The target was a bacterial cytidine deaminase.

Target sequence: MARALELARGALAAGEPPFGALVVAPDGAILAEATDEVNGRRDMTWHAEVGAVRRACAAAGPDLRGTTLYTTVEPCPMCFTAAWLARVSRVVFGCTMQEVTRATGGAQRELVVAAAWMNARSGAPLDLLGGVLGARCLELFRGR

Starting minibinder sequence: SPAEALRRVLRRQKDAARPEFRRQLAELRRQFRGTRANRAARADFRLVADLAQNSIDRAGGEQFDTPYELEVFPLTVNNKLRILRKTIAENQ

In silico complex, binder last:
Amino acid sequence: MARALELARGALAAGEPPFGALVVAPDGAILAEATDEVNGRRDMTWHAEVGAVRRACAAAGPDLRGTTLYTTVEPCPMCFTAAWLARVSRVVFGCTMQEVTRATGGAQRELVVAAAWMNARSGAPLDLLGGVLGARCLELFRGR
Amino acid sequence: SPAEALRRVLRRQKDAARPEFRRQLAELRRQFRGTRANRAARADFRLVADLAQNSIDRAGGEQFDTPYELEVFPLTVNNKLRILRKTIAENQ
Repeated sequence: MARALELARGALAAGEPPFGALVVAPDGAILAEATDEVNGRRDMTWHAEVGAVRRACAAAGPDLRGTTLYTTVEPCPMCFTAAWLARVSRVVFGCTMQEVTRATGGAQRELVVAAAWMNARSGAPLDLLGGVLGARCLELFRGR
Repeated sequence: SPAEALRRVLRRQKDAARPEFRRQLAELRRQFRGTRANRAARADFRLVADLAQNSIDRAGGEQFDTPYELEVFPLTVNNKLRILRKTIAENQ
């Protein structure tokens, strides 16, 4: 999680939304890292999580079983689906989409459908663990 | 109003569920102590259990009483309890 937070800080400094993500192999090796590149790529789908999953699939094949996705904010439905389709075994996140929406007064547009709800209904739930460095991740959105 | 009535019902369900989640978490902690898990598995169990405890404890705040948050609360806790049960099973 500390690395995902560093990536998010870097994205913020680069004029991107403060989202950071990485995919880690079972042995602890980092398979891929990504930040939001929505503005730089002019692509609203270039979320940190999608970028990290895409790059990890390219590096290690489309099946990411055994890996962990670390991301600063609760994955939106698009990002959760990307991780789930790739068979990521665990998703660890900091703050929730609801917390970000509240902190930004709605300025950060979030599709607030809980990853926990999607996971419970998926028929093949992955490990989903939030609240890791949540306050520190959320601080990146205050005053934005 | 209908919205306020729904909120009150969901809040009562949350308040009733919190002691039950605490009981389940305490039982899972006891079951895990009876396993022969290695240091890494023990650290993972502790992290997930502490986060589950935090979720249960923070749910007492009124700022988390929207219908959305009240509906999501049990799912958030149960996702963590499922991880704990799986960890216990893997280390028996």

All structures and outcomes were computed rather than measured, with each mutation judged by how a structure prediction model scored the interface.

Trial 1 introduced D44E and R82Y into the starting binder. D44, in helix 2, formed a salt bridge with target R90, and R82, in helix 3, rested against target P125. The modelled interface deteriorated sharply, and the starting design remained the parent sequence. The variant could not be placed reliably on the target, so its contacts could not implicate either mutation.

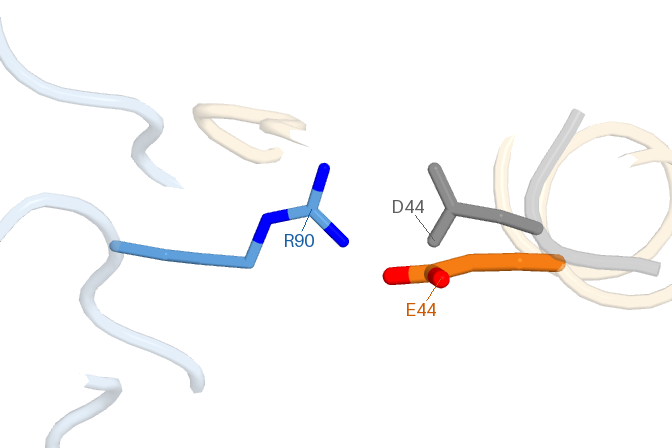
D44E near target R90, with the variant overlaid on the parent's pose (old side chain gray, new side chain orange, target residues blue). The close-ups each come from a single predicted structure, whose polar contacts are dashed; the text follows the consensus of the predictions, so the two can differ.

Trial 2 combined D44H, again at the partner of target R90, with Y68R in helix 3. Y68 lay against target Q98 and V112 and hydrogen-bonded to the backbone of target A114. The pair was far inferior by the score and was discarded. No dependable binding mode emerged, and the two effects could not be separated.

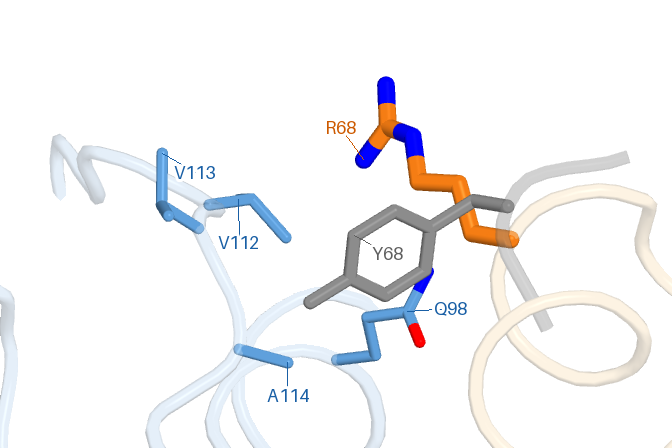
Y68R beside target Q98, V112, V113 and A114.

In trial 3, D44N alone altered the residue paired with target R90. It was expected to reduce affinity greatly and was not kept. The binder's placement was again uncertain. Asparagine is about the size of aspartate but neutral, which suggested that the negative charge mattered here.

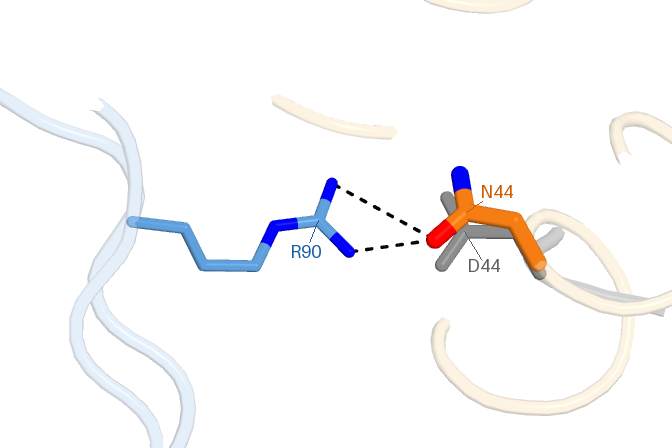
D44N next to target R90.

Trial 4 tested L51V in helix 2, where leucine contacted target L129 and V132. The score was essentially unchanged, and the parent sequence stood. The shorter valine reached only target L129, so the contact with target V132 appeared dispensable.

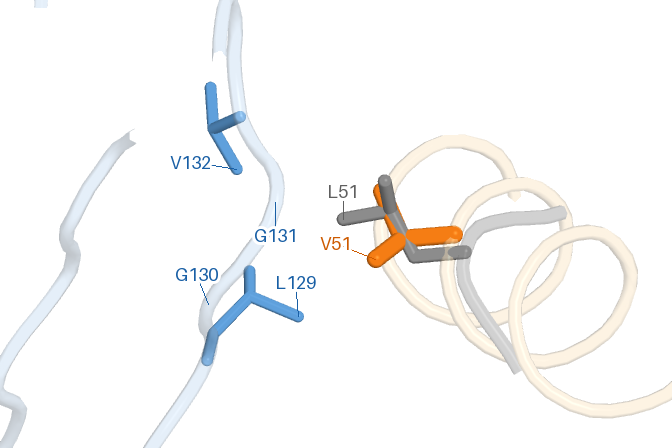
L51V alongside target residues L129 to V132.

Trial 5 made two helix 3 mutations, K80H and R82K. K80 grazed target L129 and G130, while R82 leaned on target P125. The modelled interface deteriorated, and neither was retained. H80 settled against target L129 and binder N79 gained a hydrogen bond to the backbone of target L128, but K82 scarcely reached target P125. That loss may have outweighed the gains, although neither mutation was isolated.

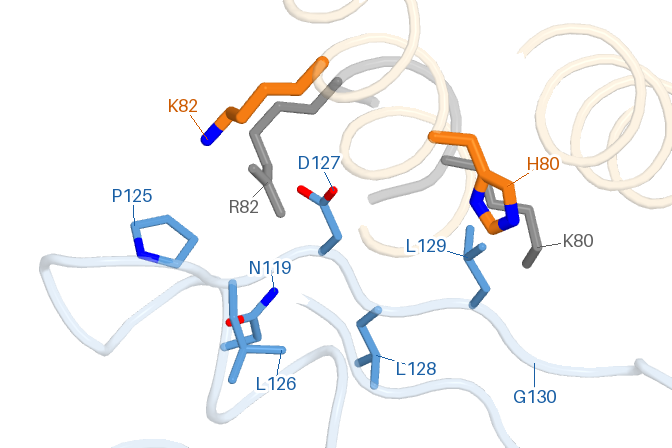
K80H and R82K with target N119 and the stretch from P125 to G130.

Trial 6 paired L75D with K80Y in helix 3. L75 sat against target W117, and K80 only brushed target L129 and G130. The variant was superior by the score and became the parent sequence. D75 contacted target A116, W117 and A120 and formed a salt bridge with target R121, while Y80 hydrogen-bonded to the backbone of target G130. Elsewhere, binder L47 met target L129, binder N79 bonded to the backbone of target L128, and binder R58 lost its salt bridge to target E99. The new polar contacts plausibly helped, but the credit could not be divided.

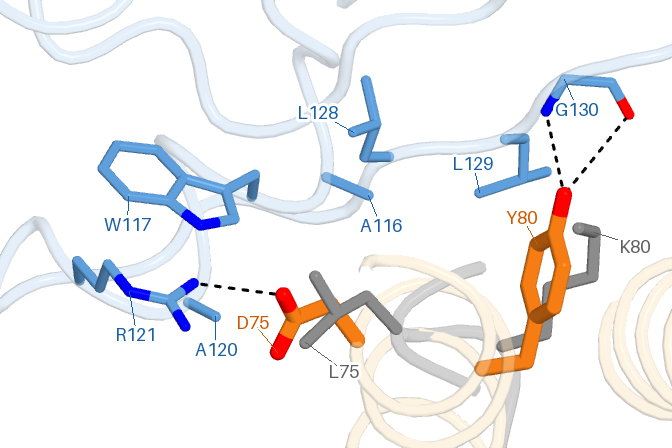
L75D and K80Y among target A116, W117, A120, R121 and L128 to G130.

Trial 7 examined R58K in helix 2, at a residue that no longer had a stable target contact. The modelled interface neither improved nor deteriorated, and R58 stayed. Lysine made no lasting contact either, as might be expected of a charge-preserving change at an unengaged position.

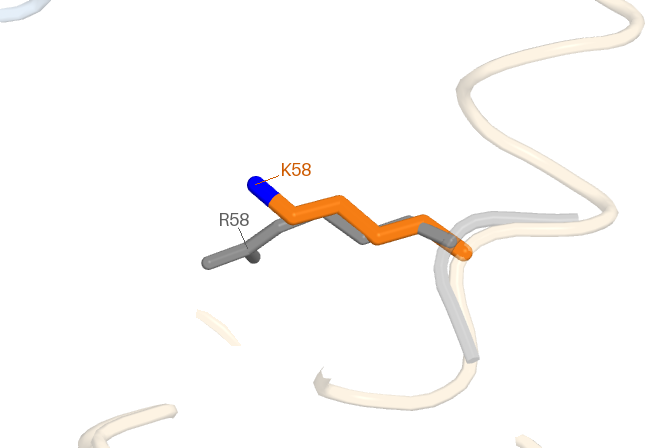
R58K, with no target residue near enough to show.

In trial 8, the loop mutation Q63E accompanied the reversion D75L. Q63 had no persistent partner, whereas D75 touched target A116, W117 and A120 and paired with target R121. Together they were expected to enhance affinity, and both were carried forward. E63 lightly touched target R102, and L75 kept only the contact with target W117. Attraction between the glutamate and that arginine may have contributed, but the contacts did not readily explain the gain.

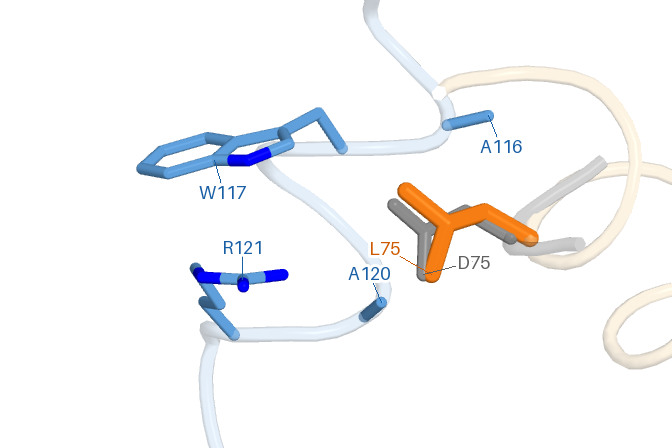
D75L facing target A116, W117, A120 and R121.

Trial 9 applied L51N and L75F to leucines that contacted target L129 and W117, respectively. The result was inferior by the score and was set aside. N51 still met target L129, and F75 covered target A116, W117 and A120. However, binder R82 lost a hydrogen bond to the backbone of target L126 and a salt bridge with target D127, an indirect cost that either mutation might have caused.

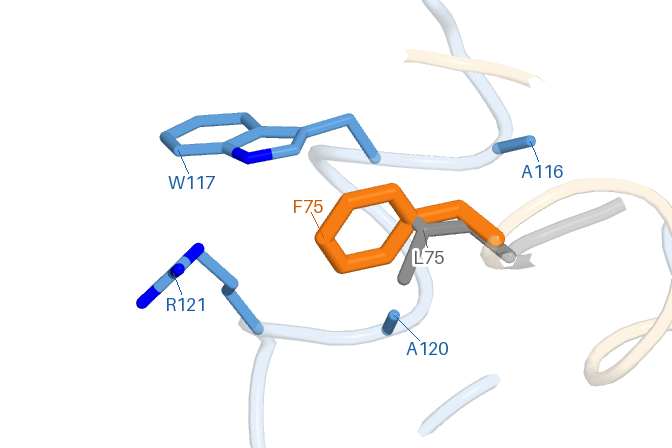
L75F near target A116, W117, A120 and R121.

Trial 10 tested Y68R alone. The tyrosine lay against target Q98, V112 and A114 and hydrogen-bonded to that alanine's backbone. No appreciable change in affinity was predicted, and Y68 was retained. Arginine touched only target V112. This tolerance hinted that D44H had been the liability in trial 2, although the parent sequence differed.

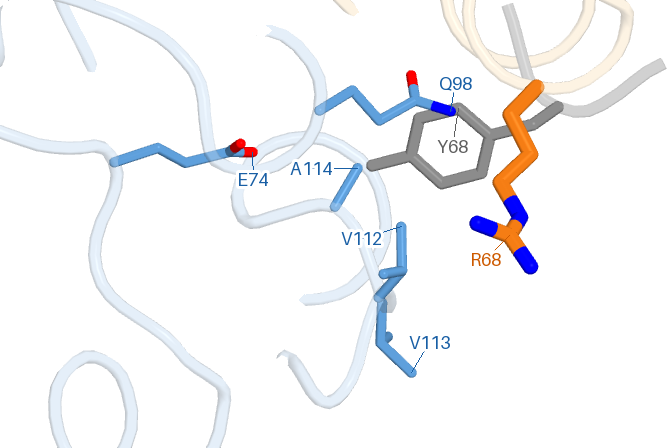
Y68R with target E74, Q98 and V112 to A114.

Trial 11 introduced P74L at a helix 3 position without a consistent target contact. The modelled interface improved, and the variant became the parent sequence. L74 did not engage the target either. Instead, binder Y68 exchanged its packing against target Q98, V112 and A114 for target W117, and binder E71 gained packing and a hydrogen bond with the same tryptophan. Proline interrupts helical hydrogen bonding, so its removal probably let the helix present these neighbours more favorably.

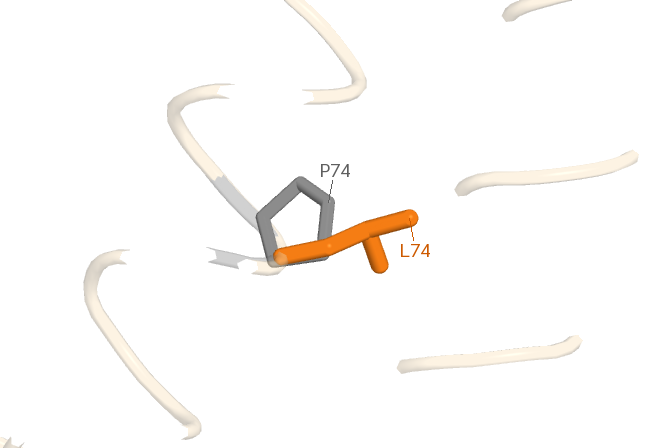
P74L, with no target residue within drawing distance.

Trial 12 combined L51Q, at the leucine resting on target L129, with K86R, at a helix 3 lysine paired with target D127. The combination was expected to reduce affinity and was dropped. Q51 only skimmed target G130, G131 and V132. R86 preserved the salt bridge but approached the positively charged target R90. Lost nonpolar contact, charge repulsion or both could have been responsible.

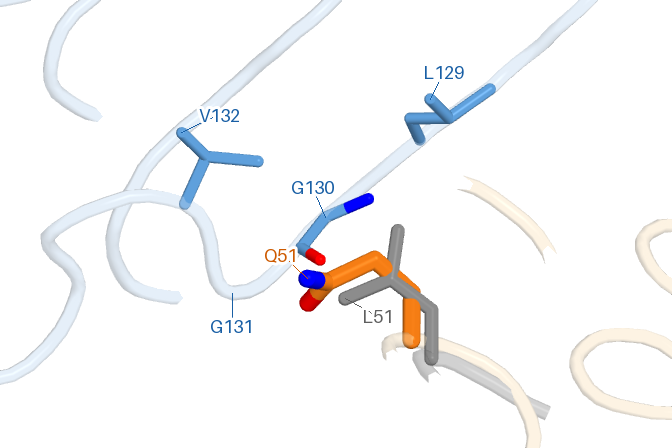
L51Q beside target L129, G130, G131 and V132.

In trial 13, I83Y replaced a helix 3 residue lying against target D127. This variant was far inferior by the score, leaving the parent sequence in place. Y83 hydrogen-bonded to target R90 and pressed against it and target L129. Binder L51 and L75 gained contacts with target G131 and A116, respectively, but binder D44 lost its salt bridge, and binder L47 and L51 left target L129. The large ring apparently displaced helix 2 from its partners.

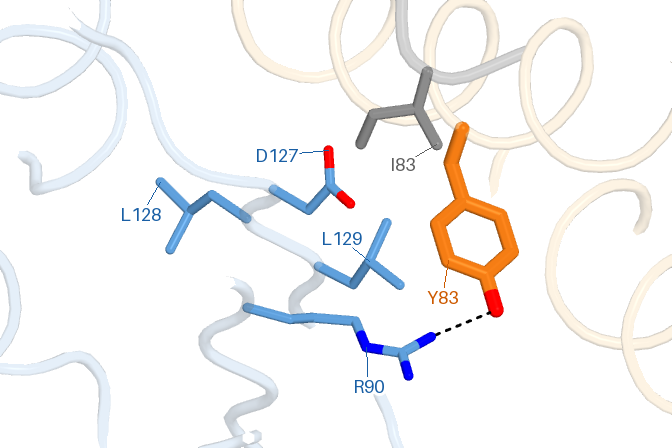
I83Y among target R90, D127, L128 and L129.

Trial 14 tested E71S in helix 3. The glutamate touched and hydrogen-bonded to target W117 and formed a salt bridge with target R121. The score held roughly level, and E71 was kept. Serine made only glancing contact with target W117, so the glutamate's interactions seemed to add little overall.

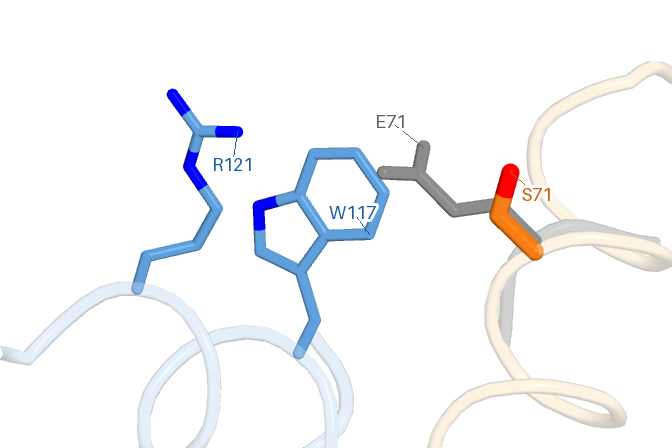
E71S near target W117 and R121.

Trial 15 joined L51H to the helix 3 mutation T76V. L51 contacted target L129, and T76 just reached target A116. The modelled interface deteriorated markedly, and both were rejected. H51 hydrogen-bonded to the backbone of target G130 instead of covering target L129, while V76 remained in marginal contact with target A116. The lost packing was a plausible cause, though an effect of T76V could not be excluded.

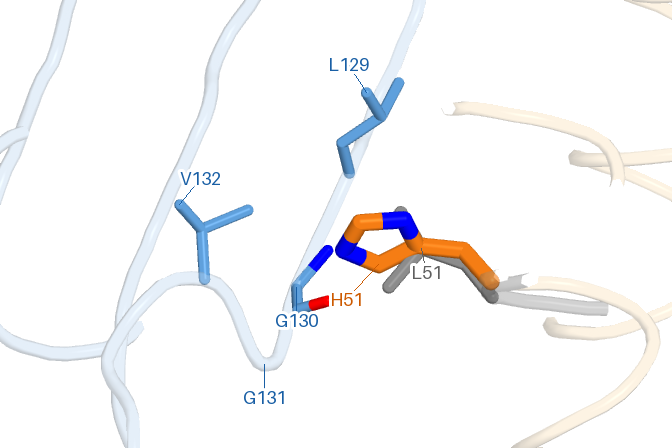
L51H next to the target segment from L129 to V132.

Trial 16 made E71Y, again replacing the partner of target W117 and R121. Tyrosine was inferior by the score and was not adopted. It lay against target W117 without the hydrogen bond or salt bridge. Serine had given up those same bonds without penalty, so the ring's bulk was the likelier problem.

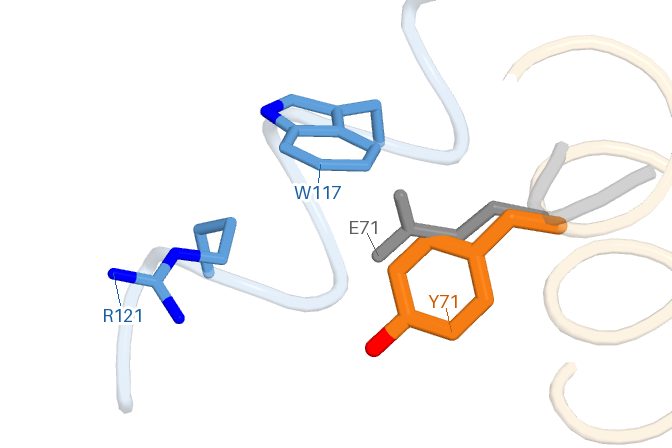
E71Y beside target W117 and R121.

Trial 17 examined R82L. The arginine rested on target P125, hydrogen-bonded to the backbone of target L126 and paired with target D127. The mutation was expected to reduce affinity, and R82 stayed. Leucine held no stable target contact, presumably because it lacked arginine's reach, charge and side-chain hydrogen-bond donors.

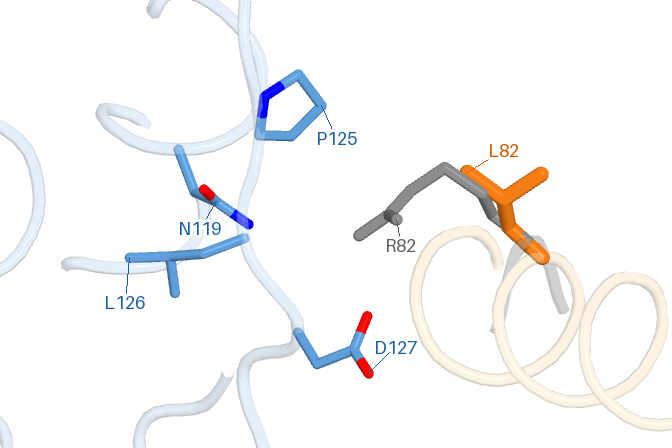
R82L with target N119, P125, L126 and D127.

Trial 18 tested L75D alone, where leucine now contacted target W117 and A120. The modelled interface improved, and the mutation was kept. D75 preserved both contacts, added target A116 and formed a salt bridge with target R121. Binder V72 gained packing against target W117 as binder E71 lost it. Charge pairing probably favored aspartate. The gain in trial 8 may therefore have come from Q63E, or the preference at position 75 may have depended on the surrounding sequence.

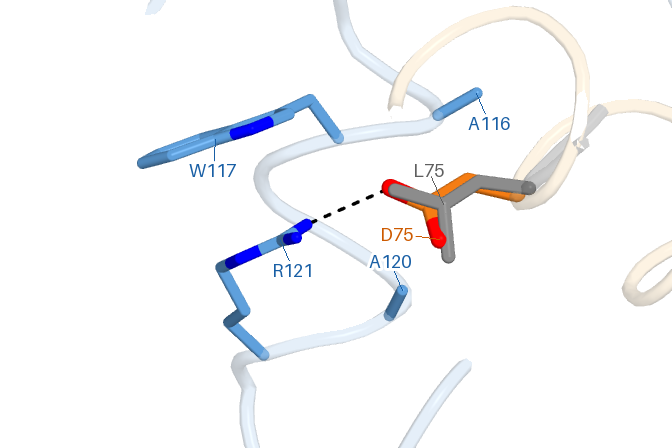
L75D facing target A116, W117, A120 and R121.

The best design overall was the trial 18 variant, which carried Q63E, P74L, L75D and K80Y. It was far superior to the starting binder by the score, and its interface was predicted with confidence.

Final sequence: SPAEALRRVLRRQKDAARPEFRRQLAELRRQFRGTRANRAARADFRLVADLAQNSIDRAGGEEFDTPYELEVFLDTVNNYLRILRKTIAENQ

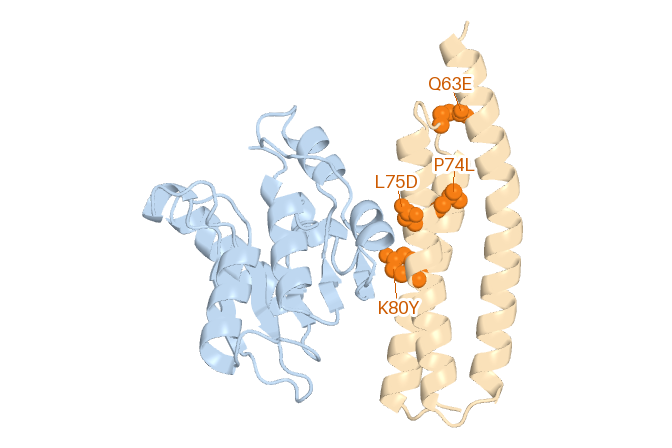
The final complex, with the target pale blue, the binder pale orange and side chains differing from the start shown as orange spheres.

Overall, the predictions favored a binder that matched the target's charges from two helices: aspartate at 44 for target R90, aspartate at 75 for target R121, and arginine at 82 and lysine at 86 for target D127. They also favored covering target L129 with binder L47, V48, L51 and Y80, and surrounding target W117 with binder Y68, V72 and D75. Binder Y68, N79, Y80 and R82 supplied hydrogen bonds to the target backbone. Leucine was preferred to proline at binder position 74, whereas support for E63 and Y80 came only from paired mutations.

Within the binder, valine at 51, lysine at 58, arginine at 68 and serine at 71 were tolerated. The predictions argued against neutralizing D44, replacing R82 with a shorter side chain, and placing tyrosine at 71 or especially at 83, where the more compact isoleucine was preferred. Polar residues at 51 also appeared unfavorable, although each was tested alongside another mutation.